The target was the heat shock protein HslJ from Taibaiella, or possibly one domain of it.

Target sequence: MRYLLVLSLFALASCSATRQTGKSADTAAKASLKGTVWTLSRIPGTEMEKTRKPVTILLSDTSARYGGYGGCNGYGGDYVLNGDSLKLGEVLATMMACKPGSHTENNFFKALRETNMYQISGDKLLLKNGNTTLAELTRSKKD

Starting nanobody, numbered sequentially along the chain: QVQLQESGGGLVQPGGSLRLSCAASGTLVRKNIMGWYRQAPGKERELVASILFLGVINYAESVEGRFTISRDNVKNTLYLQMNSLKPEDTAMYYCRDFNTGSWGQGTQVTVSS

This is the structural model for those sequences.
């Protein structure tokens, strides 16, 4: 029993060196996709009208669900995340009629439906389809 | 089977308050997108307030600052606290579960002097 623990210590030392890079350093350098409120900054190729409140998305870190404010309606859905692959599925939204001439909510929901990848650089989140950026978001201030 | 039962409507004077309740069964208000709609005579049904499973709350501009949506997860009940009521708030008020598409039967709110 005790001699097997000594042999395990040699193996653990090797495993410890393997684990050194995984936990703290990567998390400290970047905002986490999940558990962060993201504010929409830009949809490439469109102009965004002023909305009553910032357009946001939060991916839950305790379930595979997301939601936020789309510019007019509240919305949510289920996500699938595997590495850099992100699928947001169907967007379920409340059914308030938006102001005539507004486009941001519809453009944003289209970006969510078409998303298959993401990229985080500092406090920026890019929602992507392949190499095409569909939406740019910035980490929201914490309350 | 999802069932939503509204209550708490009535007749109130301008400036008064009412609290609407929506008791839910066959669904969990804490896990779904829930909302209150209203329909005035001759008008289309409109969203008044919504609360998402992540706690995100949205209000129609016409009620923001006067109405408060909330839920009681133990009682599985959705609420709408309505303060500073105006005649234009007169409507049938409906609870909705957006994940199932279910509606309640409605409760009448009438604001008149």
């Amino acid at each position: 029993m005790r001699y097997l623990l000594v042999l395990s210590l040699f193996a653990l030392a090797s495993c410890s060196a393997t684990r050194q890079t995984g936990k703290s350093a990567d998390t400290a350098a970047k905002a986490s996709l999940k558990g962060t409120v993201w504010t929409l900054s830009r949809i490439p190729g469109t102009e965004m009208e002023k909305t009553r409140k910032p357009v946001t998305i939060l991916l839950s870190d305790t379930s595979a669900r997301y939601g936020g404010y789309g510019g007019c309606n509240g919305y949510g859905g289920d996500y699938v995340l595997n590495g850099d692959s992100l699928k947001l599925g169907e967007v379920l939204a409340t059914m308030m009629a938006c102001k005539p001439g507004s486009h941001t909510e519809n453009n944003f929901f289209k970006a969510l439906r078409e998303t298959n990848m993401y990229q985080i650089s500092g406090d920026k989140l890019l929602l992507k389809n392949g190499n095409t950026t569909l939406a740019e978001l910035t980490r929201s201030k914490k309350d | 089977q999802v069932q939503l039962q509204e209550s708490g409507g009535g007749l109130v004077q301008p400036g008064g308050s009412l609290r609407l309740s929506c008791a839910a069964s066959g669904t969990l208000v804490r896990k779904n997108i829930m909302g209150w709609y209203r329909q005035a005579p001759g008008k289309e049904r409109e969203l008044v307030a919504s609360i998402l499973f992540l706690g995100v709350i949205n209000y129609a501009e016409s009620v923001e600052g006067r109405f408060t949506i909330s839920r009681d997860n133990v009682k599985n009940t959705l609420y709408l606290q309505m303060n500073s009521l105006k005649p234009e708030d007169t409507a049938m008020y409906y609870c909705r579960d957006f994940n199932t598409g279910s509606w309640g039967q409605g409760t009448q709110v009438t604001v008149s002097s």

All structures and binding effects described here were predicted by computation, and none was measured.

In trial 1, the starting nanobody served as the template, and its CDR2 residues serine 50 and leucine 54 were both mutated to alanine. Predicted binding was essentially unchanged. Ala50, like serine, only grazed target Thr94, while Ala54 still lay against target Leu58 and Tyr66, suggesting that a small nonpolar group sufficed there. The template was retained.

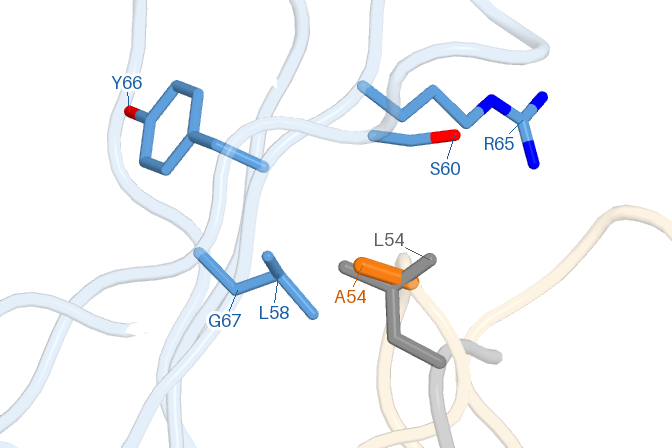
Leucine 54 to alanine near target Leu58 and Tyr66, with the old side chain gray, the new one orange and target residues blue. Dashes in these pictures mark polar contacts in a single prediction; the text follows the consensus of the predictions, so the two can differ.

Trial 2 combined isoleucine 33 to arginine, in CDR1, with serine 50 to threonine. Predicted binding was reduced, and the complex could not be modelled reliably. Ile33 had rested on target Tyr75 and Leu92, a hydrophobic patch probably ill suited to a charge.

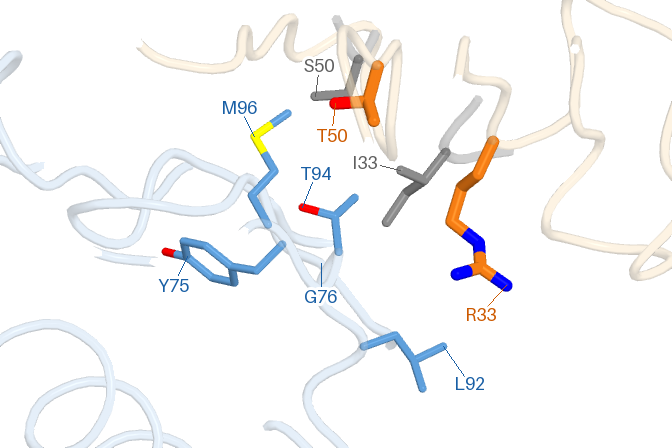
Isoleucine 33 to arginine and serine 50 to threonine, with target Tyr75, Leu92 and Thr94.

Mutating leucine 52 to phenylalanine and leucine 54 to tyrosine in trial 3 was computed to be unfavorable. Leu52 had lain across target Gly67, Gly74 and Tyr75. Glycines leave a strand's backbone exposed for close packing, which a rigid ring may have disturbed, although no dependable pose emerged.

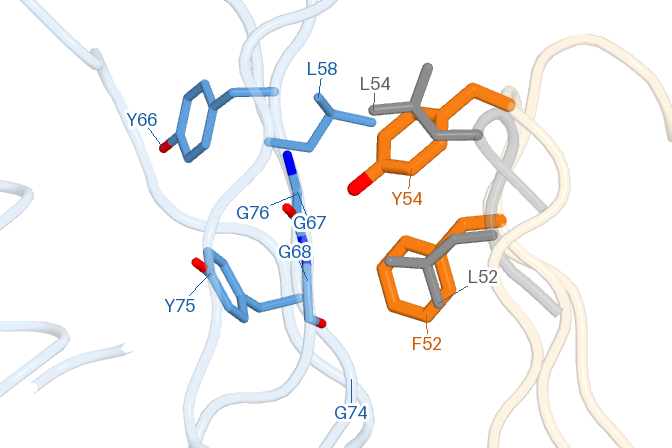
Leucine 52 to phenylalanine and leucine 54 to tyrosine, with target Leu58, Tyr66, Gly67 and Gly74.

Trial 4 changed leucine 54 to aspartate and asparagine 58 to phenylalanine, both in CDR2. Predicted binding was greatly reduced, with the nanobody's placement uncertain. Asn58 had hydrogen-bonded to target Lys53 and touched target Tyr69. Phenylalanine's side chain could not supply that bond, and aspartate brought charge to a nonpolar contact.

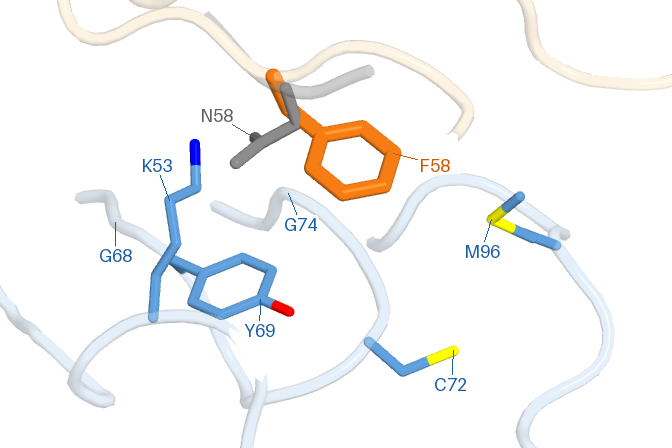
Asparagine 58 to phenylalanine near target Lys53 and Tyr69.

In trial 5, leucine 54 to tyrosine with asparagine 58 to arginine was computed to be strongly unfavorable. No reliable pose was found, but replacing a compact amide with a long cation beside target Lys53 could have caused crowding and repulsion.

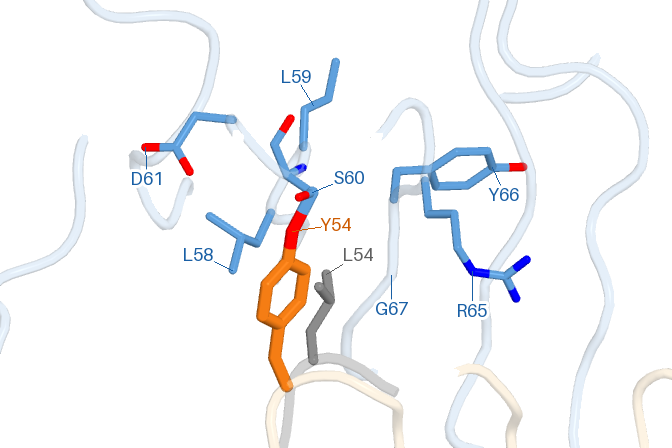
Leucine 54 to tyrosine near target Leu58, Ser60 and Tyr66.

Trial 6 paired lysine 31 to tryptophan (CDR1) with tyrosine 59 to leucine (CDR2), and predicted binding was reduced. Lys31 and Tyr59 had formed hydrogen bonds with target Arg65 and Arg52, respectively. Both bonds involved backbone atoms, so they did not readily explain why the pose became uncertain.

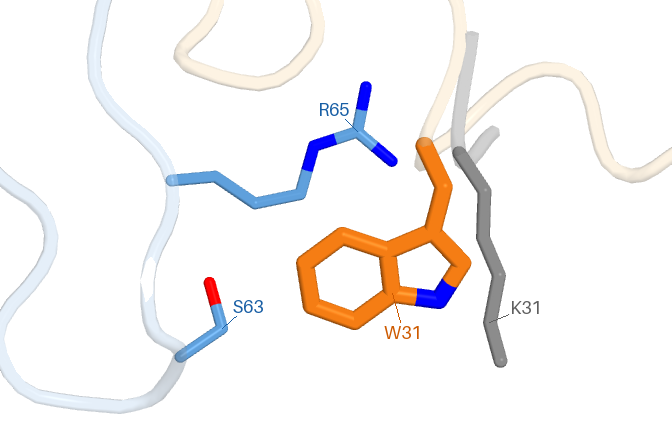
Lysine 31 to tryptophan beside target Ser63 and Arg65.

Valine 56 to arginine and asparagine 58 to isoleucine, in trial 7, greatly reduced predicted binding and left no trustworthy pose. Val56 had sat against target Gly68, where arginine may have been too large, and isoleucine lacked the hydrogen-bonding amide of Asn58.

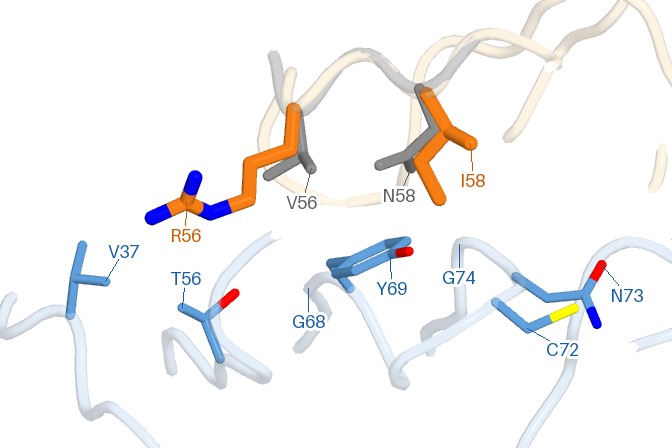
Valine 56 to arginine and asparagine 58 to isoleucine, overlaid on the template's pose near target Gly68 and Tyr69.

Trial 8 introduced leucine 54 to asparagine and asparagine 58 to aspartate. The pair was computed to be unfavorable, and its geometry was unresolved. Aspartate preserved the size of Asn58 and might have attracted target Lys53, but lacked the amide's hydrogen-bond donor. Asn54, meanwhile, was a polar substitute at a hydrophobic contact.

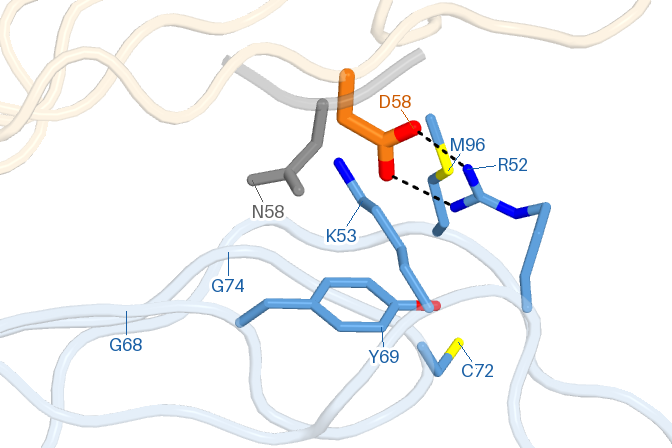
Asparagine 58 to aspartate near target Arg52, Lys53 and Tyr69.

With lysine 31 to leucine and leucine 54 to phenylalanine in trial 9, predicted binding was reduced. Phenylalanine kept the nonpolar character facing target Leu58 and Tyr66, whereas leucine removed a charge near target Arg65. Without a reliable pose, the cause remained unclear.

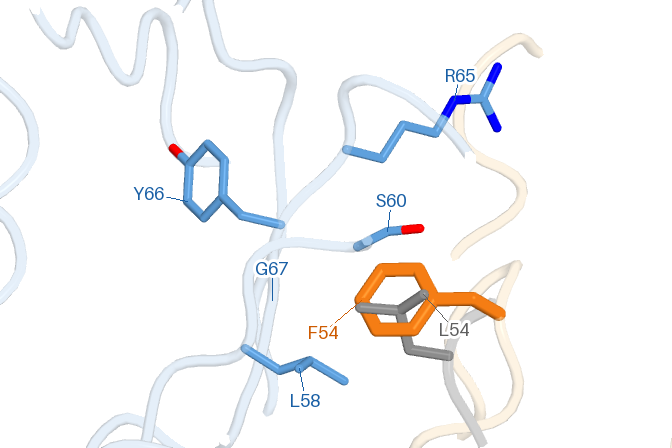
Leucine 54 to phenylalanine among target Leu58, Arg65 and Tyr66.

Trial 10, isoleucine 57 to glutamine (CDR2) with asparagine 99 to alanine (CDR3), was computed to be unfavorable and gave an uncertain complex. Ile57 had made a backbone hydrogen bond to target Lys53, which glutamine could in principle retain. Shortening Asn99 may have cost its contact with target Leu92.

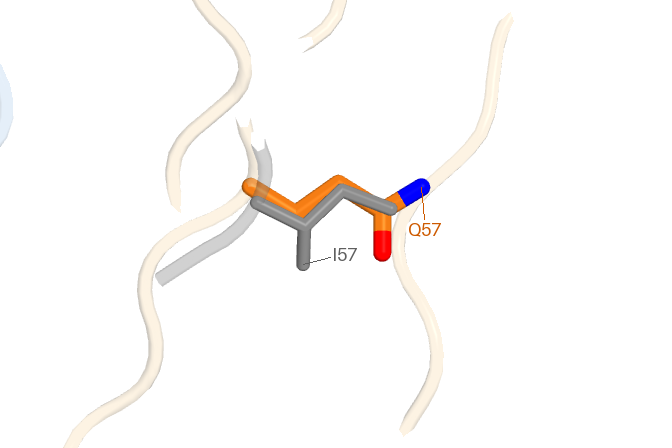
Isoleucine 57 to glutamine, with no target residue close enough to be drawn.

In trial 11, phenylalanine 53 to serine and asparagine 58 to histidine sharply reduced predicted binding. Phe53, in CDR2, had covered target Arg65, Tyr66 and Gly76, a surface too broad for serine. Histidine, though polar, may not have reproduced the bonding geometry of Asn58. Neither side chain could be placed with confidence.

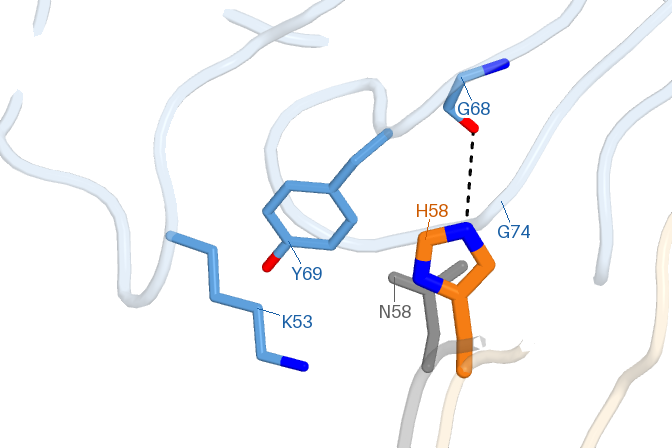
Asparagine 58 to histidine near target Lys53 and Tyr69.

Trial 12 mutated asparagine 32 to glutamine and isoleucine 33 to aspartate, and predicted binding was reduced, without a dependable pose. Asn32 had only brushed target Arg65, so placing a carboxylate against target Tyr75 and Leu92 seemed the likelier cause.

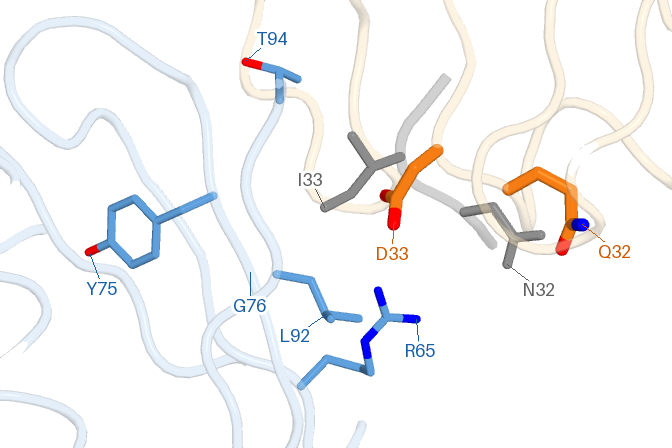
Asparagine 32 to glutamine and isoleucine 33 to aspartate, with target Arg65, Tyr75 and Leu92.

Trial 13 combined phenylalanine 53 to tyrosine with leucine 54 to phenylalanine. Predicted binding was improved, and this variant became the template. Tyr53 stayed on target Arg65 and Gly76, exchanging target Tyr66 for Gly77. Phe54 kept target Leu58 and Tyr66 and also reached Ser60, Arg65 and Gly67. This broader coverage apparently outweighed contacts lost by binder Ile33, Leu52 and Val56. Since Phe54 had also appeared in trial 9, its effect evidently depended on the accompanying mutation or was outweighed there.

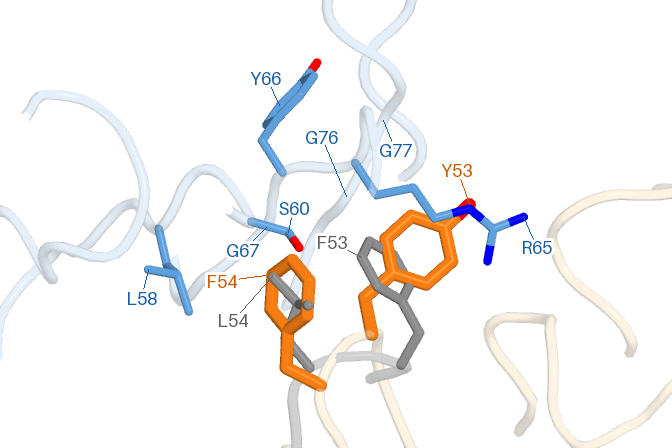
Phenylalanine 53 to tyrosine and leucine 54 to phenylalanine over target Leu58, Arg65, Tyr66 and Gly76.

Leucine 52 to tryptophan with phenylalanine 54 to lysine, in trial 14, was computed to be strongly unfavorable and yielded no reliable pose. Tryptophan may have been too bulky for the site Leu52 occupied on target Gly74, while lysine replaced a well-packed ring with a positive charge near target Arg65.

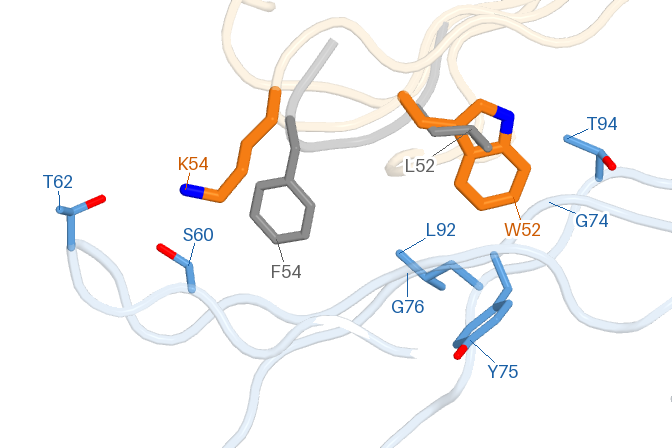
Leucine 52 to tryptophan and phenylalanine 54 to lysine, overlaid on the template's pose with target Ser60, Gly74 and Tyr75.

Trial 15 changed phenylalanine 54 to tyrosine and asparagine 58 to proline. Predicted binding was greatly reduced, and the pose was uncertain. Proline removed the amide that had bonded to target Lys53 and could have distorted the backbone, while tyrosine added a hydroxyl to a closely surrounded ring.

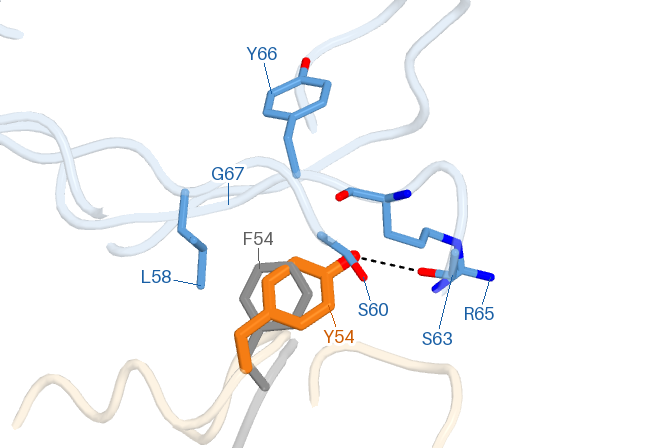
Phenylalanine 54 to tyrosine among target Leu58, Ser60, Arg65 and Tyr66.

In trial 16, leucine 52 to isoleucine and isoleucine 57 to lysine were together computed to be favorable, and both entered the template. Ile52 retained target Gly74 and added Gly68, suggesting that its branching suited the flat glycine surface. Ile57 had no persistent contact in the preceding template, whereas Lys57 restored the backbone hydrogen bond to target Lys53. The contacts revealed no role for its charge.

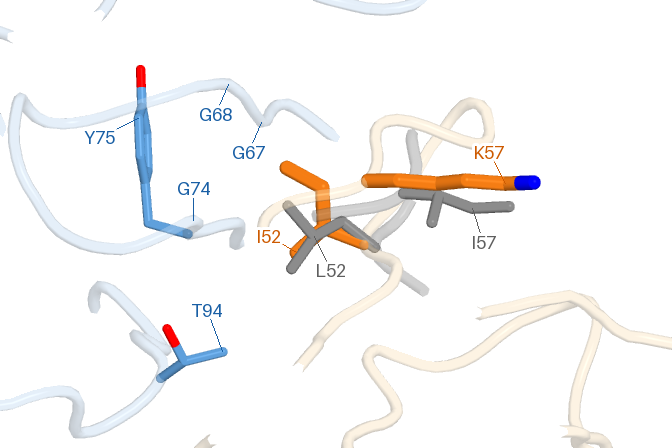
Leucine 52 to isoleucine and isoleucine 57 to lysine, with target Gly67, Gly68 and Gly74.

Isoleucine 33 to threonine and phenylalanine 54 to tyrosine, in trial 17, greatly reduced predicted binding. In the current template, Ile33 again touched target Leu92, and Phe54 kept its broad footprint around target Tyr66. Each mutation introduced a hydroxyl that may have been costly to bury, though no pose was reliable enough to show this.

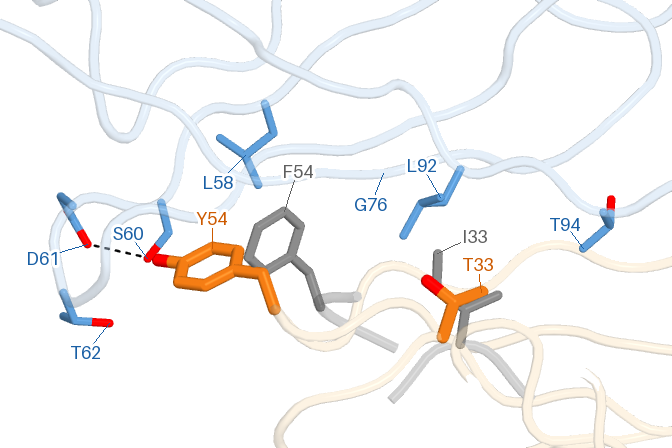
Isoleucine 33 to threonine and phenylalanine 54 to tyrosine, with target Leu58, Ser60 and Leu92.

Trial 18 mutated arginine 96 to lysine and phenylalanine 98 to serine in CDR3. Predicted binding was improved, and both were kept. Lys96 packed against target Met95, which arginine had only skimmed, and framework Tyr37 gained packing on the same methionine. Ser98 gave up the ring's contact with target Thr94 and just grazed target Ala93. A closer fit around the methionine may have compensated, but the two mutations were not separated.

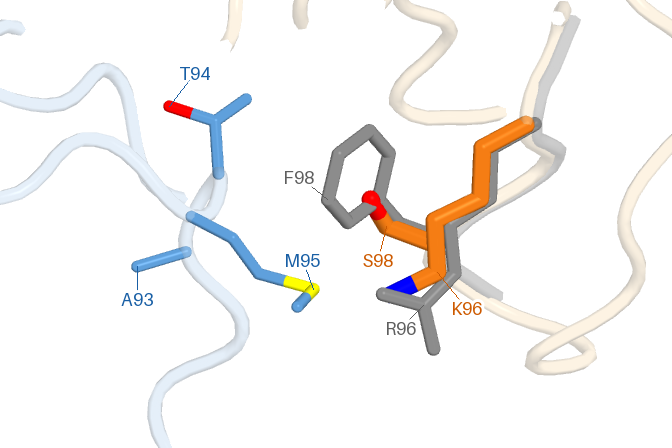
Arginine 96 to lysine and phenylalanine 98 to serine beside target Ala93, Thr94 and Met95.

This variant was the best overall, with a confidently modelled interface and greatly improved predicted binding relative to the start. It carried Ile52, Tyr53, Phe54, Lys57, Lys96 and Ser98.

Final sequence: QVQLQESGGGLVQPGGSLRLSCAASGTLVRKNIMGWYRQAPGKERELVASIIYFGVKNYAESVEGRFTISRDNVKNTLYLQMNSLKPEDTAMYYCKDSNTGSWGQGTQVTVSS

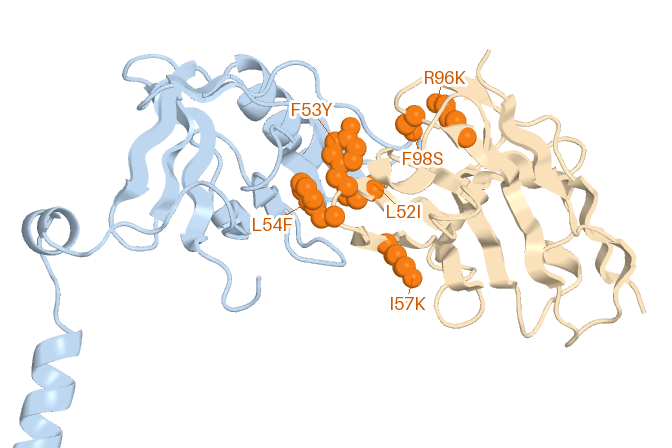
The final complex, with the target pale blue, the nanobody pale orange and mutated side chains as orange spheres.

The predictions favored close packing of CDR2 on the target's glycine-rich strands: a branched aliphatic residue at binder position 52 over target Gly68 and Gly74, tyrosine at 53 over target Arg65, Gly76 and Gly77, and phenylalanine at 54 against target Leu58 and Tyr66. Binder Ile33 covered target Tyr75 and Leu92. Around target Thr94 to Met96, the favored arrangement comprised binder Tyr37, Leu47 and Lys96, with a small residue at 98. Polar anchoring came from binder Asn58 and Lys57 to target Lys53, binder Tyr59 and a Glu64 salt bridge to target Arg52, and binder Lys31 to target Arg65.

The predictions disfavored replacing binder Asn58 or Lys31, aromatic rings at 52, and polar or charged side chains at 33 or 54, including tyrosine at 54. Because every trial paired two mutations, these preferences remained inferences.